# Side-chain swaps in a minibinder against the ATP-binding subunit of a leucine/isoleucine/valine transporter

The target was the ATP-binding component of a bacterial leucine/isoleucine/valine transporter of the ABC superfamily.

Target sequence: MFLLETRDLSVSYNEVPALRKVSIKAAKGEVISVLGPNGAGKTTLLKSISGLVPSEPGSKVFLNGEEIQNLAPHKITRLGVIHVPEGRQVFAELTVQENLEVAATRIGLAKARPNIERVYELFSELKPRKGQMAGTLSGGEQQMLAIGRAIVSEPLIMMIDEPSMGLAPVIVKRIFETLKKFVKDAGLTMLIVEQNAKLSLPMSDRVYIVSQGQIKLEGSVEEVKSDERIREMYFGGK

Starting binder sequence: MVVMPYIDEDGNVRVVVEEDPELEQADEDVVMAILKKYGLTQLDEEEYTMPLKGSAEMTRDLLKARRDKEAQ

This is the structural model for those sequences.
């Protein structure tokens, strides 16, 4: 039984294909890496699942067996499909605390308060800055806040788009260590889009490699790590 | 009523207003007064928009409405 499934998902921008009949599956509690170069279709995959870009006729996206590909983005979010896009979309003129409170839509503020406290435990850098305007945070702290907002929403599935983008390696390590802990503790289903496999594979169960809008390879992380031919072919001998 | 402000791909604030009999986050008349006060443009029955720049007071008013409802 799969929590999330796409079937023949196709997307074009101005008649230029970005995704070409992409089919992926995520079981409940699975962490999936989606890997590939820039322009391969990774961001478009997440956007189409989130309803931010329309898919072509014949495309299907299922959440718990129910089609969602025609729903408005806010309806998809209300179902628990939580998308952390690249670019740290925070309300820059609101405080850290206010940003977390805004995210309490799915479950209400009273139920969200323990999740807000959990965010401060996971990302302790934010705790002393509760009253600080989000726009004055460092890029790393803004990324922590964006992920924290997703945690507050109590996701059924979390989809994160390149959380490492533009961040120093020490901050990236801190973020991925925290994500790994949270996912393991919560049993959360997650899709992680990344370019560098070293970042996401350690926390992942399965991997999809995307190139030119198509799935080129699918397998368990164990299979990918044990087959040097596959690593040489798709990861340059890593 | 459920009130969900978010930032869209174009960098605007969108405010979704939905009825939910199991999750009352704010009073409808209070929310509608806030949307009118700040002049948000209605996109459809459930969704309103304004530019992100200058939206902070509007969003804080929505958060206050949610806190006030919770306190009831």

All structures and effects on binding were computed rather than measured.

Trial 1. The binder swaps P5I, in strand 1, and T59I, in helix 2, were predicted to stabilize the complex. I5 kept the proline's contact with target V102, I59 kept the threonine's contact with target L94, and both now reached target F91, as did binder L52. The larger aliphatic side chains probably completed a hydrophobic cluster around that ring, although neither swap was tested alone. This design became the parent, the basis for further swaps.

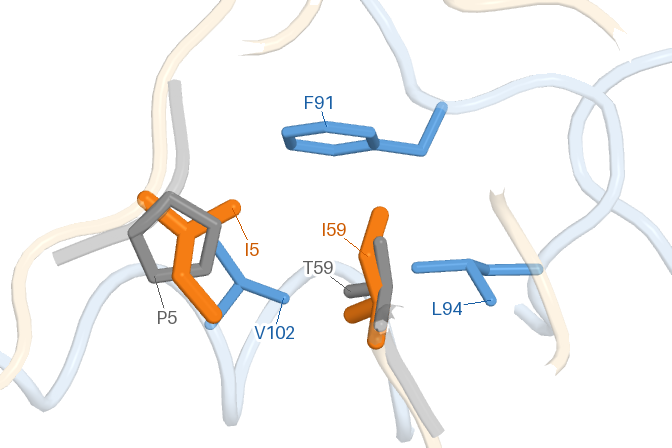
P5I and T59I beside target F91, L94 and V102, with old side chains in gray, new ones in orange and target residues in blue. Each close-up shows one of several predicted models, with close polar atoms joined by dashes; the description keeps to bonds found in a majority of the models.

Trial 2. With V3I in strand 1 and A56G in helix 2, the design scored about level with the parent. Position 3 hydrogen-bonded to target T105 through its backbone, which either side chain allowed. G56 replaced alanine's packing against target E93 with a backbone hydrogen bond, apparently an even exchange. The parent was retained.

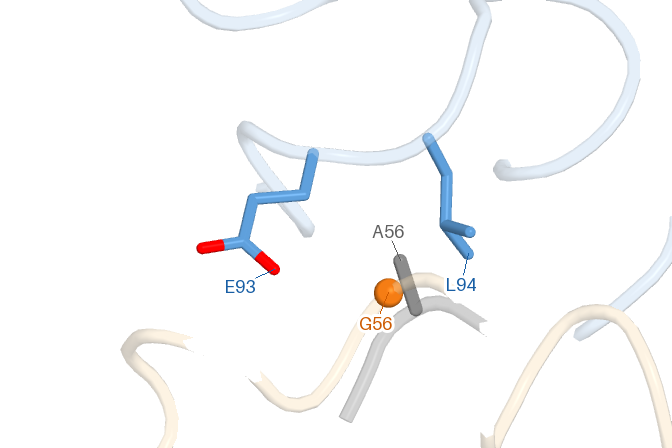
A56G with target E93 and L94.

Trial 3. Combining E9V, in a loop, with E18V, in strand 2, was computed to be unfavorable. E9 had formed a salt bridge with target K47, while E18 had paired with target K75 and R78 and hydrogen-bonded to H74. Valine could do none of this: V9 still lay against target L52, but V18 only grazed the surface. The loss of charge pairing on this basic patch was the likely cost, and both swaps were dropped.

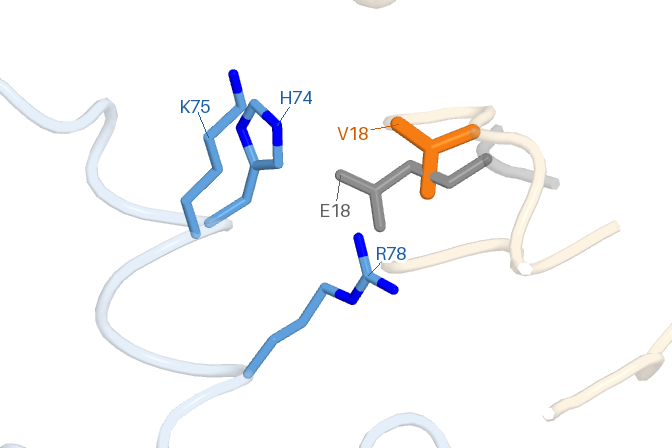
E18V with target H74, K75 and R78.

Trial 4. The helix 2 swaps R66Y and R67Y scored below the parent. Both arginines had engaged target E101, R66 through a hydrogen bond to its backbone and R67 through a salt bridge. Y66 contacted target T105, and Y67 kept the packing on target L109 but offered E101 only a neutral hydrogen bond. That may have been a poor substitute for an ion pair. The parent stood.

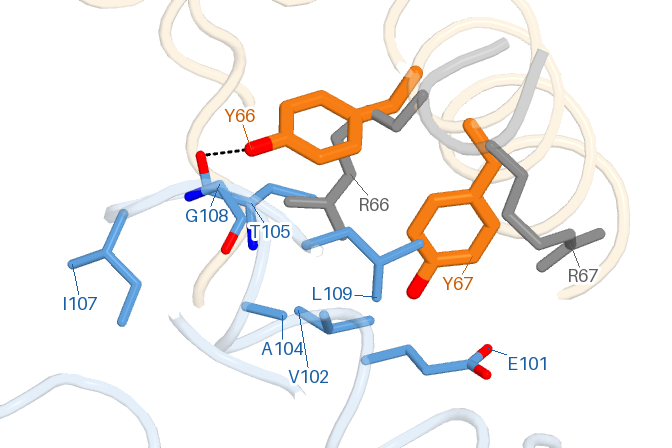
R66Y and R67Y near target E101, T105 and L109.

Trial 5. V16H in strand 2 and L63F in helix 2 were predicted to destabilize the complex greatly. H16 still met target H74, and F63 met the same target residues as leucine had: E98, E101 and V102. Some contacts elsewhere disappeared, including the hydrogen bond from binder E18 to target H74, but these changes did not explain so large a setback. Crowding by either ring was a possibility. Neither swap was kept.

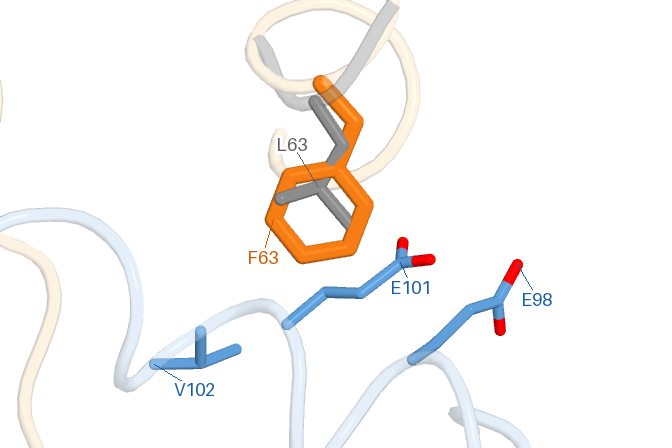
L63F with target E98, E101 and V102.

Trial 6. Shortening two side chains, by V13A in strand 2 and L23A in a loop, was computed to be roughly neutral. V13 had only brushed target F91, L23 had rested on target I107, and neither alanine held a lasting contact. The original side chains thus seemed to contribute little in this parent, which remained in place.

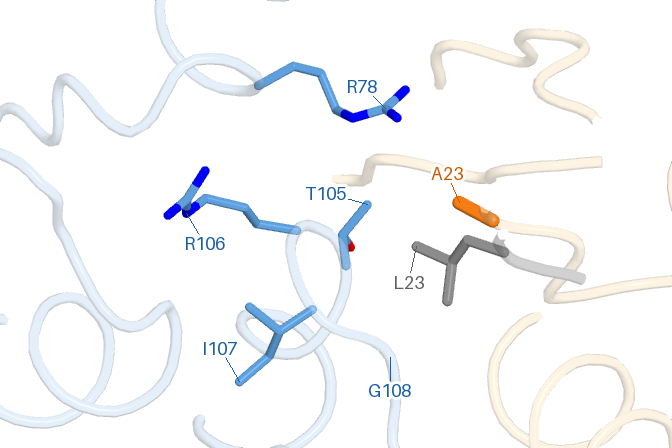
L23A near target R106, I107 and G108.

Trial 7. R66H and R67F, in helix 2, were computed to be unfavorable. H66 packed against target T105 and F67 against target A104 and L109, but the hydrogen bonds and salt bridge of the arginines were gone. As in trial 4, ring packing apparently failed to repay the polar interactions lost around target E101. The pair was discarded.

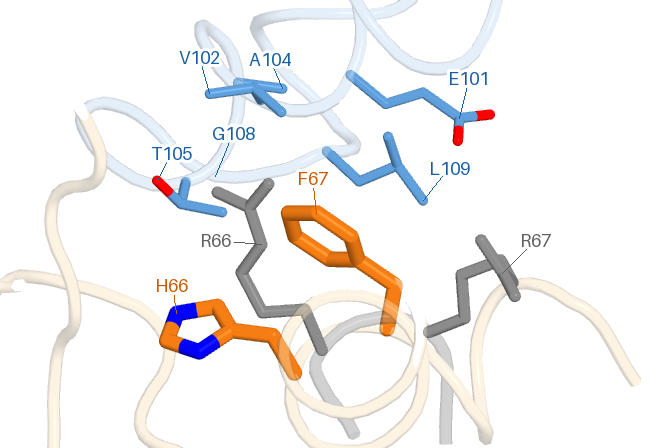
R66H and R67F with target E101, A104, T105 and L109.

Trial 8. A design carrying K53A in a loop and R60H in helix 2 scored below the parent. K53 had made only glancing contact with target E93, whereas R60 had bonded to that residue's backbone, lain against target L94 and formed a salt bridge with target E98. H60 kept the L94 contact and a hydrogen bond to E98, but lost the ion pair and the backbone bond. Histidine's shorter reach and weak basicity were the likelier cause, though the swaps were not separated. Both were set aside.

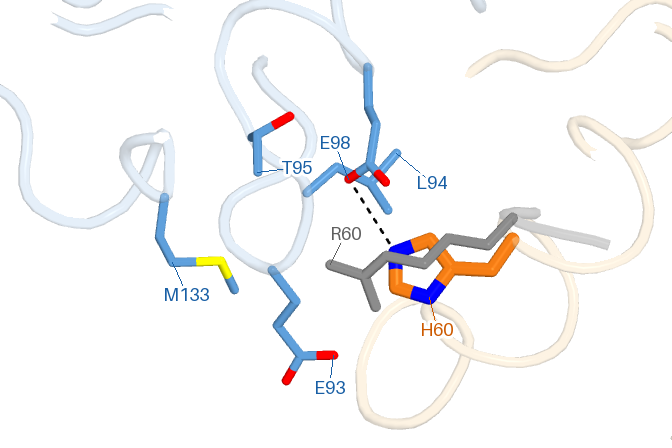
R60H with target E93, L94 and E98.

Trial 9. M4Q in strand 1, together with A26F in a loop, was computed to be favorable. Methionine had only packed against the target, whereas Q4 hydrogen-bonded to the backbone of target H74 and lay against R106. F26 reached target T105, which alanine had not, while binder Q25 shifted from T105 to target G108 and L109. The new hydrogen bond, the added aromatic surface or both could have been responsible. This design became the parent.

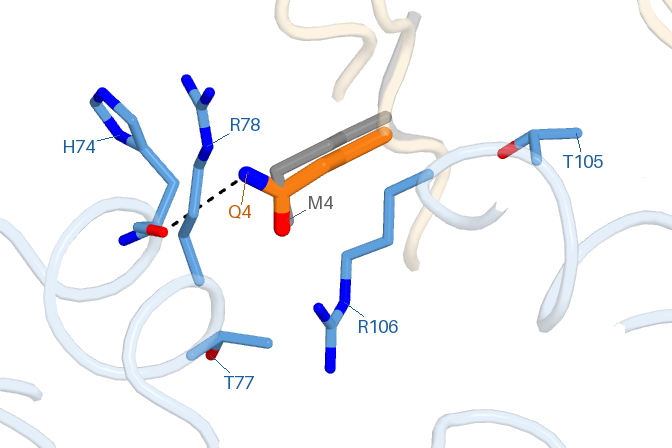
M4Q among target H74, T77, R78, T105 and R106.

Trial 10. The loop swap L23F and the helix 2 swap E70K were predicted to destabilize the complex. F23, like the leucine in this parent, scarcely reached the target. K70 gave up the glutamate's contact with target L109, and binder Q25 lost its hold on target G108 and L109. Reversing the charge near target R113, a partner of E70 in the starting design, may also have hurt. The parent was unchanged.

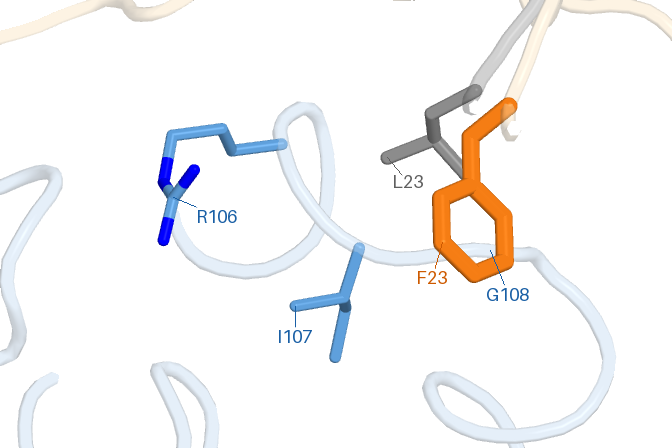
L23F near target R106, I107 and G108.

Trial 11. With Q25F in a loop and R66Q in helix 2, the design scored above the parent. F25 traded a hydrogen bond for packing along target R106, I107 and G108. Q66 preserved arginine's bond to the backbone of target A104 and its contact with L109, suggesting that this position needed no charge. Binder V3 also gained backbone-to-backbone hydrogen bonds with target T105 and R106, so the pair may have seated strand 1 better. Both swaps passed into the new parent.

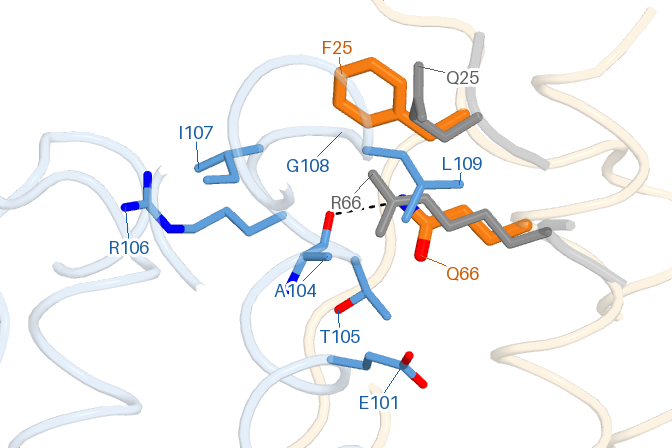
Q25F and R66Q with target A104, R106, I107, G108 and L109.

Trial 12. Q66E and E70F, both in helix 2, left predicted stability about the same. E66, lacking a side-chain hydrogen donor, lost the bond to the backbone of target A104, and the backbone pairing of binder V3 also lapsed. F70 lost a hydrogen bond but spread over target L109, A110 and R113. The added packing may have offset the missing bonds. Neither swap was adopted.

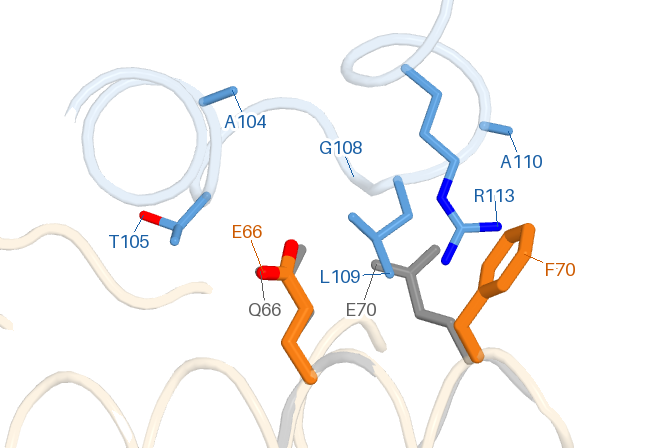
Q66E and E70F with target A104, L109, A110 and R113.

Trial 13. The strand 1 swaps V3E and Q4L were computed to be strongly unfavorable. E3 gained a salt bridge with target R78 but lost the backbone pairing with target T105 and R106. L4 could not reproduce glutamine's hydrogen bond to target H74, and both it and binder V2 lost contact with target R78 and R106. The new ion pair apparently could not compensate for a disturbed start of the strand. The parent was kept.

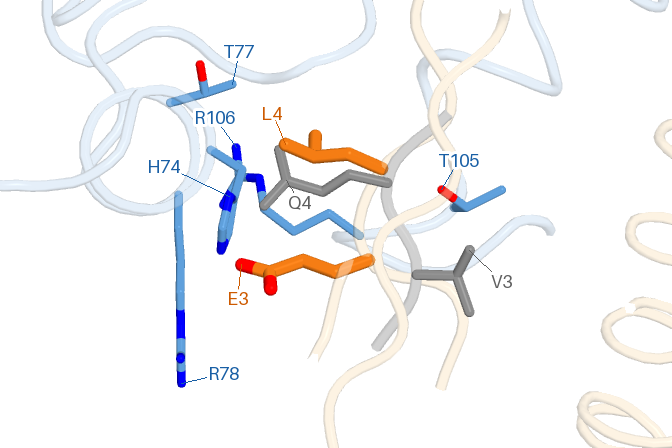
V3E and Q4L among target H74, T77, R78, T105 and R106.

Trial 14. V16A and E18Y, in strand 2, scored on a par with the parent. A16 still touched target H74. Y18 surrendered the salt bridges to target K75 and R78 but packed against R78, which also acquired a salt bridge from binder E46 and a hydrogen bond from binder Q4. A charge at position 18 therefore seemed dispensable when other contacts took its place. The swaps were not carried forward.

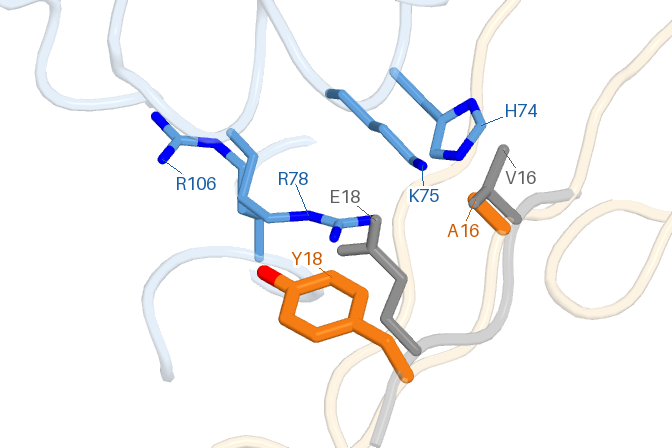
V16A and E18Y with target H74, K75, R78 and R106.

Trial 15. Pairing V2A in strand 1 with V13Y in strand 2 put the design far below the parent. V2 had packed against target R78 and R106, while alanine only skimmed T105 and R106. Y13 gained contact with target F91, but binder Q4 lost target R78 and binder E47 lost target H74. Loosening the start of strand 1 would echo trial 13, although strain from the bulky tyrosine could not be excluded. Both swaps were dropped.

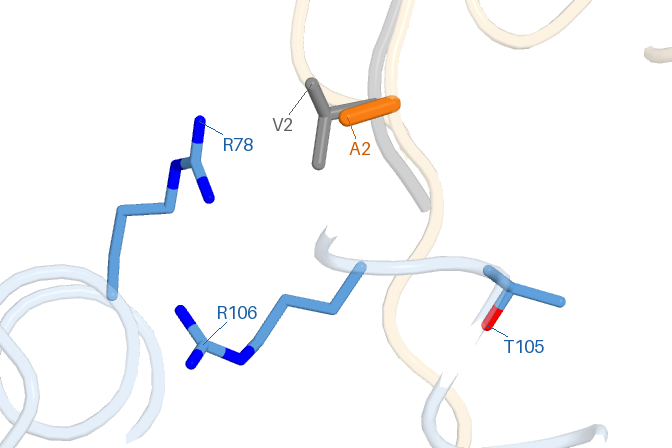
V2A with target R78, T105 and R106.

Trial 16. F25Q and F26A, which restored the starting residues at these loop positions, were predicted to destabilize the complex. The two rings had covered the target from T105 to G108. Q25 bonded to the T105 backbone and touched G108, A26 made no lasting contact, and binder V3 lost its backbone pairing. The result supported a role for the phenylalanines as a pair without dividing the credit between them, and both stayed.

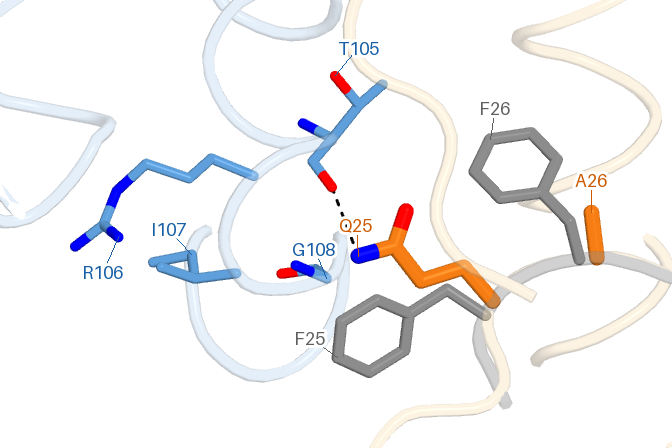
F25Q and F26A with target T105, R106, I107 and G108.

The best design was the one from trial 11, carrying M4Q, P5I, Q25F, A26F, T59I and R66Q. It scored far above the starting binder, and its interface was predicted with confidence.

Final binder sequence: MVVQIYIDEDGNVRVVVEEDPELEFFDEDVVMAILKKYGLTQLDEEEYTMPLKGSAEMIRDLLKAQRDKEAQ

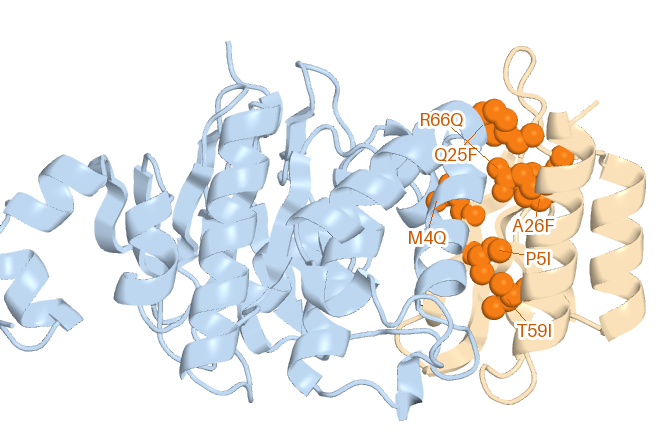
The final complex, with the target in pale blue, the binder in pale orange and the side chains that differ from the start as orange spheres.

The predictions favored hydrophobic coverage of two parts of the target. Aliphatic side chains at binder positions 5 and 59, joined by I7 and L52, surrounded target F91 and extended to L94 and V102. Aromatic rings at binder positions 25 and 26 covered target T105 to G108. Alongside these, the favored design had valines at positions 2 and 3, and glutamines at 4 and 66 donating hydrogen bonds to the target backbone at H74 and A104.

The predictions also favored complementary charge: arginines at binder positions 60 and 67 near target E98 and E101, and acidic residues facing target K47, K75 and R78, although tyrosine was tolerated at position 18. They argued against valines at both 9 and 18, rings at both 66 and 67, and the pairs containing histidine at 60 or lysine at 70. Most of all they disfavored V16H with L63F, V3E with Q4L, and V2A with V13Y. Because every trial changed two residues, the preferences at single positions remained inferences.